User: Which surface of the target does this binder cover? The target is a concanavalin A-like lectin/glucanase from the Leotiomyceta fungi, possibly a single domain, and the binder is a 79-residue minibinder.

Target: MVQLTSLLVPLFAVASLASSSPKCLTDDEAWSFSRRWLDIWSTGKLTKESQLYKLVTKNVLNLDGTYGAATIGIDALYASATYVDPLVTDVVQSPEFVFHSCDSIAARWSYNAVSTGNGSTVPAGTKIFLEGIELLTVDLKSRLIYNSTSSADWVLLATQLGQTVNL

Starting binder: MKFTLRYNEDGEPQSAFLRNDDFLIMINEGDDDYDLDIFIKKDGKFIDYERGKLTLEEAKKAIKILKKLGKILEKLEEK

Expert: The binder's sheet covers the target helix carrying Asp28, Trp31, Ser32 and Arg35, reaching Lys48 and Lys54 on one side and the strand with Pro95 and Glu96 on the other. All structures and binding outcomes here are computed, and none has been measured. Each design is compared with the template, the best design so far.

User: Would mutating binder arginine 19 to glycine and aspartate 37 to asparagine hurt its grip?

Expert: Yes, predicted binding is far weaker. In the template, Arg19 forms a salt bridge with target Asp28, and Asp37 with target Arg35. Both mutations remove a charge, but the variant cannot be placed reliably, and their effects cannot be separated.

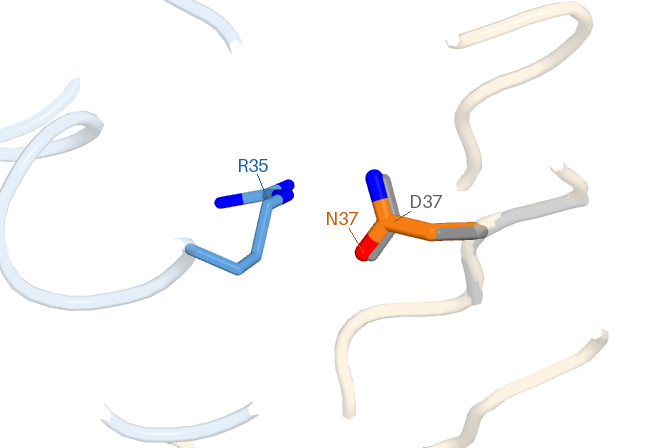
Aspartate 37 to asparagine near target Arg35, laid onto the template's pose, with the old side chain gray, the new one orange and target residues blue. Here and below, any dashes link polar atoms that lie close in one sampled model; the text counts only contacts that most of the models share.

User: How would you classify threonine 4 to tyrosine with aspartate 37 to asparagine?

Expert: Strongly detrimental in the prediction, again without a dependable pose. Binder Thr4 normally hydrogen bonds to target Asp28, where tyrosine may be too large. Both designs so far neutralize Asp37, suggesting that its charge matters, though neither isolates it.

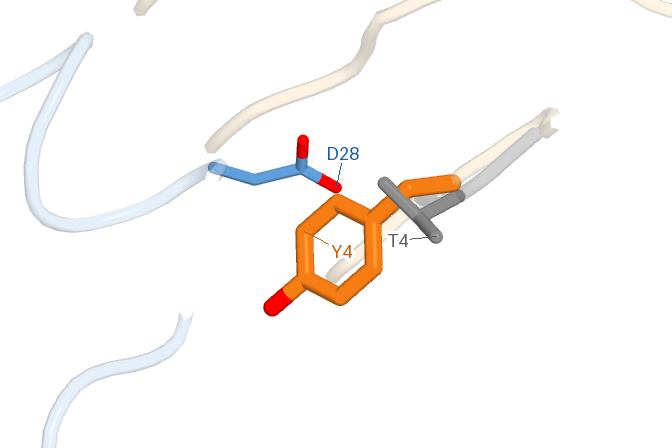
Threonine 4 to tyrosine near target Asp28, laid onto the template's pose.

User: Is arginine 51 to serine with glutamate 57 to lysine a gain-of-binding variant?

Expert: Yes, it gains predicted binding and becomes the template. Binder Arg51 paired with target Asp39 and lay against Val92, but also sat near the positive Arg35. Serine only grazes target Lys45, so relief of that repulsion may outweigh the lost contacts. Binder Asp31 now meets target Ser50 and Phe39 meets Arg35, although Asp37 nears the like-charged Asp39. Helical position 57 makes no lasting contact either way, but could still contribute.

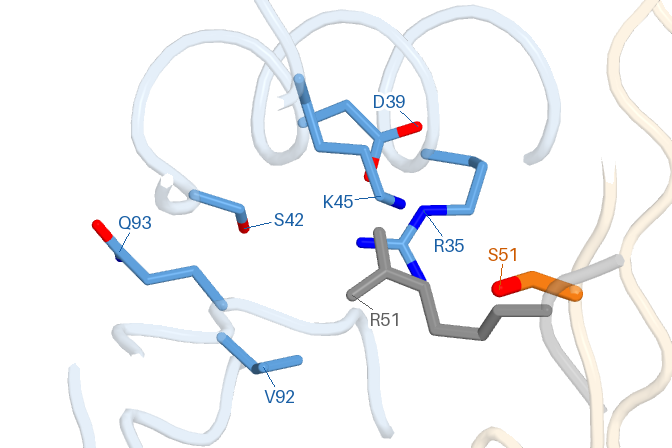
Arginine 51 to serine, with target Arg35, Asp39, Ser42, Lys45, Val92 and Gln93.

User: Would glutamate 29 to alanine with aspartate 48 to threonine weaken the interface?

Expert: Yes, modelled binding drops sharply. The binder gives up salt bridges from Glu29 to target Lys54 and from Asp48 to target Arg35, plus Gly30's backbone hydrogen bond to Lys54. Thr48 finds a hydrogen bond with target Ser94, apparently too little compensation.

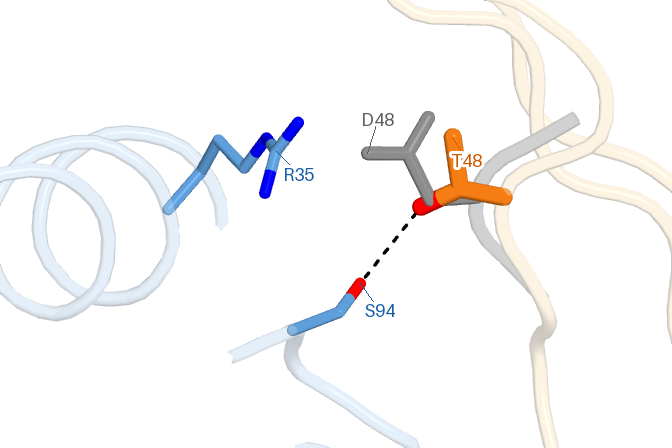
Aspartate 48 to threonine, with target Arg35 and Ser94.

User: Is phenylalanine 39 to alanine with lysine 45 to leucine enhancing, neutral or detrimental?

Expert: Highly detrimental by prediction, leaving the binder's position uncertain. Its Phe39 rested against target Arg35 and Pro95, while its Lys45 lay along Glu96 and paired with Glu131. Alanine probably leaves a gap, and leucine cannot form a salt bridge.

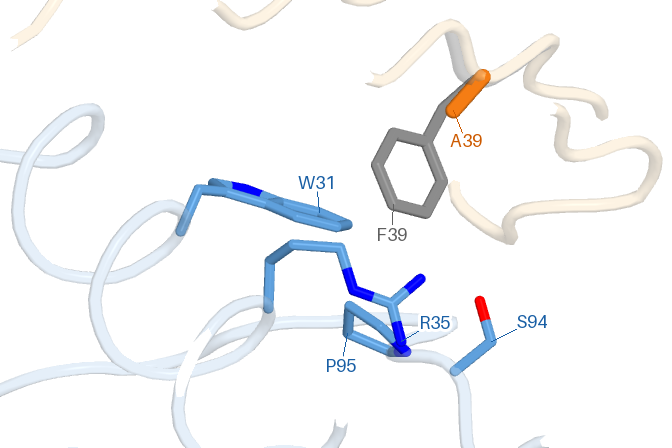
Phenylalanine 39 to alanine, laid onto the template's pose, with target Trp31, Arg35, Ser94 and Pro95.

User: Does methionine 26 to leucine with phenylalanine 46 to leucine gain binding?

Expert: No, it loses much of its predicted binding and has no trustworthy pose. Both binder residues pressed against target Trp31. Met26 also touched Arg35, and Phe46 joined Glu96 through a backbone hydrogen bond. Leucine is hydrophobic too, so shape may be the problem.

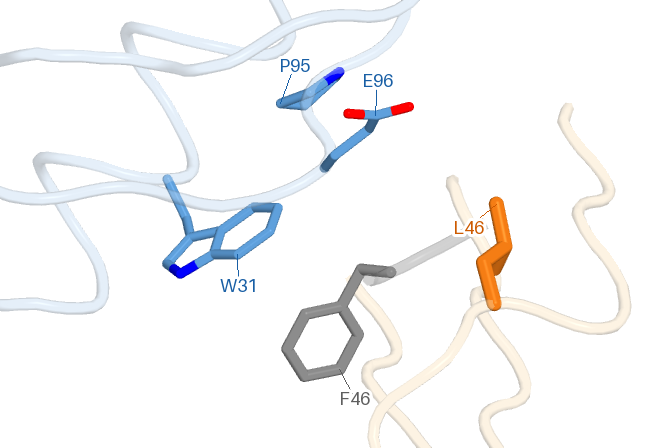
Phenylalanine 46 to leucine, laid onto the template's pose, with target Trp31, Pro95 and Glu96.

User: Would glycine 30 to asparagine with glycine 52 to valine loosen the grip?

Expert: No, it is expected to improve it, and both mutations enter the template. Binder position 30 trades its backbone bond to target Lys54 for a hydrogen bond and close contact with Gln51. Val52 stays off the target but may steady its strand, as valine suits sheets better than glycine. Binder Phe17 also reaches target Trp31, and Ser51 hydrogen bonds to target Lys45.

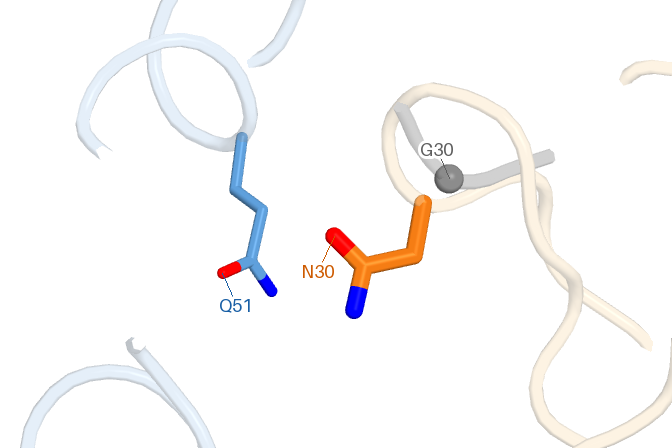
Glycine 30 to asparagine, with target Gln51.

User: How do you rate glutamate 9 to tryptophan with aspartate 32 to histidine?

Expert: Very detrimental to computed affinity. Binder Asp32, in a loop, formed a salt bridge with target Lys48, which histidine merely brushes. Loop position 9 has no persistent target contact before or after, though an indirect effect of tryptophan remains possible.

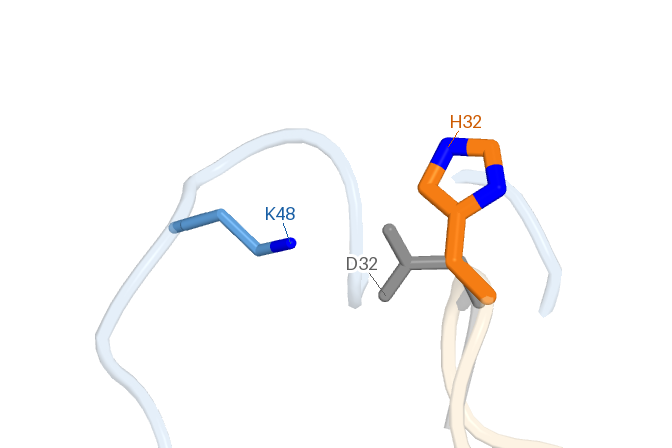
Aspartate 32 to histidine, with target Lys48.

User: Should asparagine 8 to arginine with phenylalanine 46 to leucine count as a gain?

Expert: No, the predicted loss is large, and no reliable complex emerges. Binder Asn8 just reached target Lys54, which could repel arginine. This is also another steep decline with Leu46, hinting that target Trp31 prefers an aromatic neighbour there.

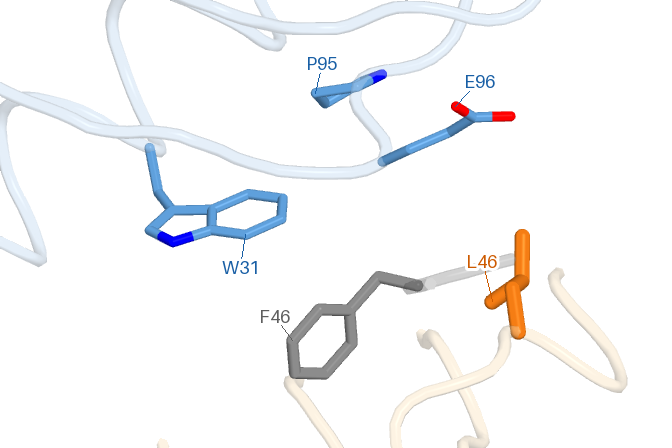
Phenylalanine 46 to leucine, laid onto the template's pose, with target Trp31, Pro95 and Glu96.

User: Would threonine 4 to histidine with aspartate 32 to tryptophan hurt binding?

Expert: Yes, it is predicted to weaken it greatly. The binder's hydrogen bond to target Asp28 and salt bridge to Lys48 both become glancing contacts, and Phe17 leaves target Trp31. Rings may fit poorly at either position.

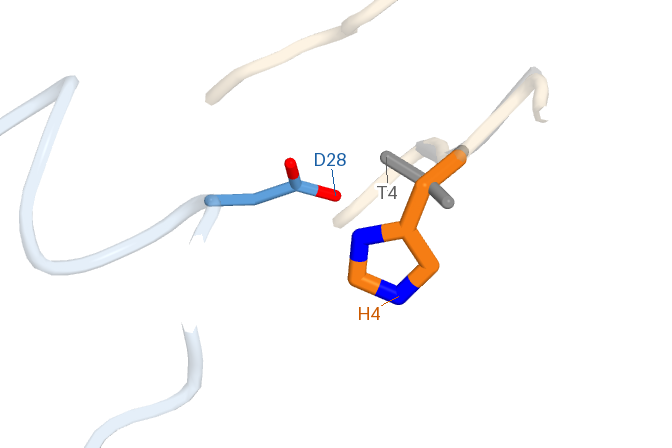
Threonine 4 to histidine, with target Asp28.

User: Which class fits arginine 6 to threonine with phenylalanine 17 to serine?

Expert: Detrimental, by a wide predicted margin. Binder Arg6 lay against target Glu29, which threonine does not reach. Phe17 covered target Asp28, Trp31 and Ser32, whereas serine only hydrogen bonds to Asp28. Binder Lys2 and Thr4 make new contacts with Asp28, but these seemingly cannot replace the lost coverage.

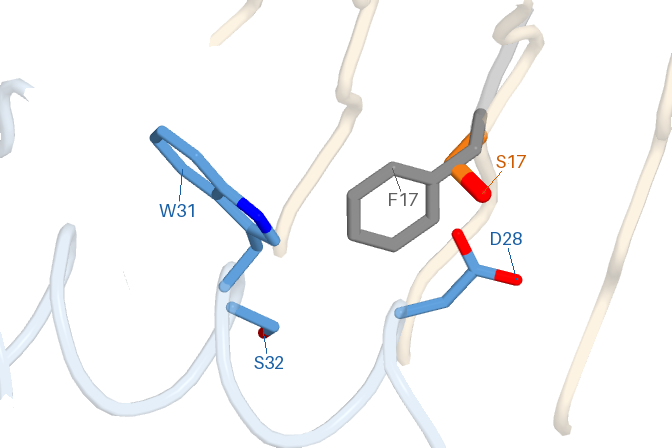
Phenylalanine 17 to serine, with target Asp28, Trp31 and Ser32.

User: Does threonine 4 to valine with aspartate 33 to threonine gain binding?

Expert: Yes, modelled binding improves, making this the template. Valine, similar in size to threonine, rests against target Asp28 instead of hydrogen bonding. Binder Arg6 takes over the Asp28 salt bridge from Arg19, and Phe17 leaves target Ser32. Position 33 stays clear of the target, though threonine may favor its strand. The contacts do not clearly explain the gain.

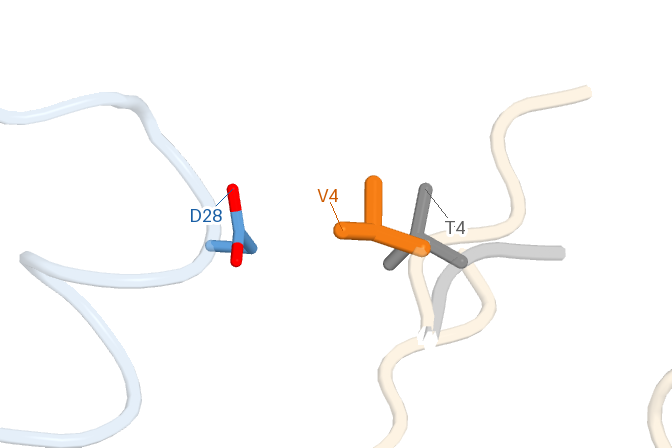
Threonine 4 to valine, with target Asp28.

User: Would arginine 6 to methionine with phenylalanine 39 to leucine cost any grip?

Expert: No, predicted binding holds about steady, and the template stays. Binder Met6 keeps contact with target Glu29 but loses arginine's bonds to Thr26 and Asp28. Binder Arg19 resumes pairing with Asp28, which may compensate. Leu39 retains target Pro95 while losing Arg35.

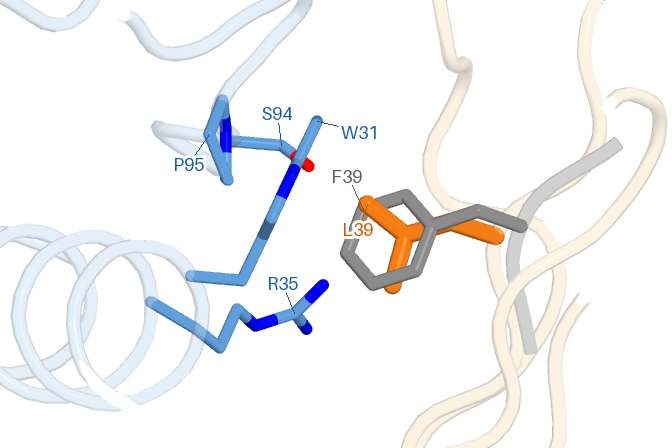
Phenylalanine 39 to leucine, with target Trp31, Arg35, Ser94 and Pro95.

User: How would you classify aspartate 32 to glutamine with phenylalanine 39 to leucine?

Expert: Roughly neutral in the prediction, so neither is kept. Binder Leu39 again holds target Pro95, and Gln32 gives up the salt bridge to Lys48. That bridge therefore looks dispensable, so the earlier losses with histidine and tryptophan there may reflect their rings or the accompanying mutations.

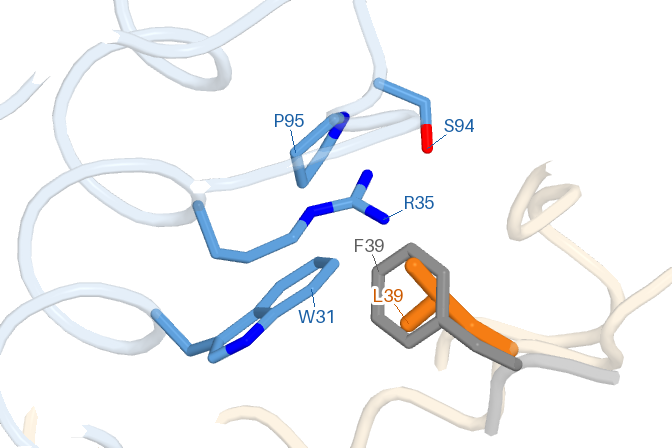
Phenylalanine 39 to leucine, with target Trp31, Arg35, Ser94 and Pro95.

User: Is asparagine 28 to serine with aspartate 32 to tyrosine a gain?

Expert: No, computed binding falls steeply. Binder Asn28 hydrogen bonded to target Ser32 and leaned on Arg36, and the shorter serine does neither. Tyr32 exchanges the Lys48 bridge for a faint contact with target Lys54. Binder Asn30 and Asp31 also lose contacts with target Gln51 and Ser50, suggesting a displaced loop.

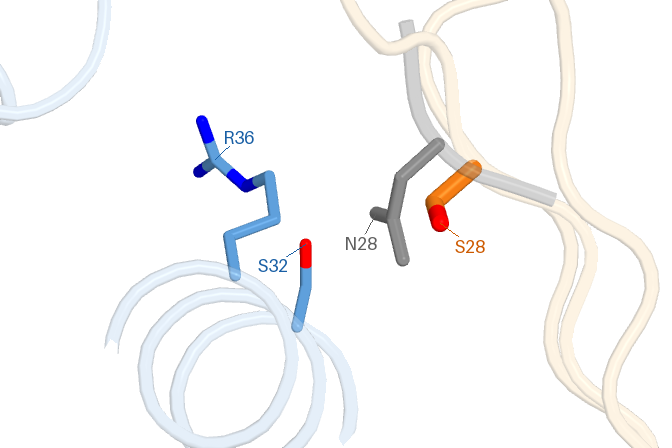
Asparagine 28 to serine, with target Ser32 and Arg36.

User: Which design is best overall?

Expert: It combines threonine 4 to valine, glycine 30 to asparagine, aspartate 33 to threonine, arginine 51 to serine, glycine 52 to valine and glutamate 57 to lysine. Its interface is confidently modelled, and its predicted binding is far better than the starting binder's.

Final binder: MKFVLRYNEDGEPQSAFLRNDDFLIMINENDDTYDLDIFIKKDGKFIDYESVKLTLKEAKKAIKILKKLGKILEKLEEK

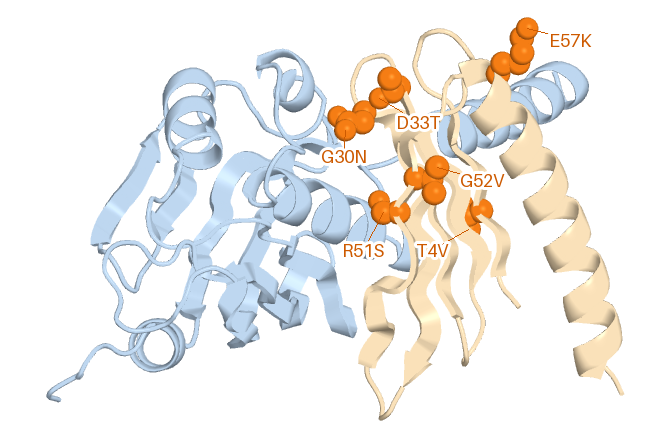
The whole final complex, with the target pale blue, the binder pale orange and side chains that differ from the start as orange spheres.

User: What does this target want from a binder?

Expert: Mutations came in pairs, so individual preferences are inferences. The predictions favor hydrophobic cover for target Trp31 from binder Phe17, Leu24, Met26 and Phe46, with phenylalanine or leucine at 39 against Pro95. Around that core, they favor binder Asp37 and Asp48 facing target Arg35, Glu29 facing Lys54, Lys45 facing Glu131, and an arginine near Asp28. Binder asparagines at 28 and 30 supply hydrogen bonds, and compact side chains suit positions 4 and 51.

The predictions argue against rings at binder positions 4 and 32, leucine at 46, very small residues at 17 and 39, and neutralizing the acids that face target Arg35.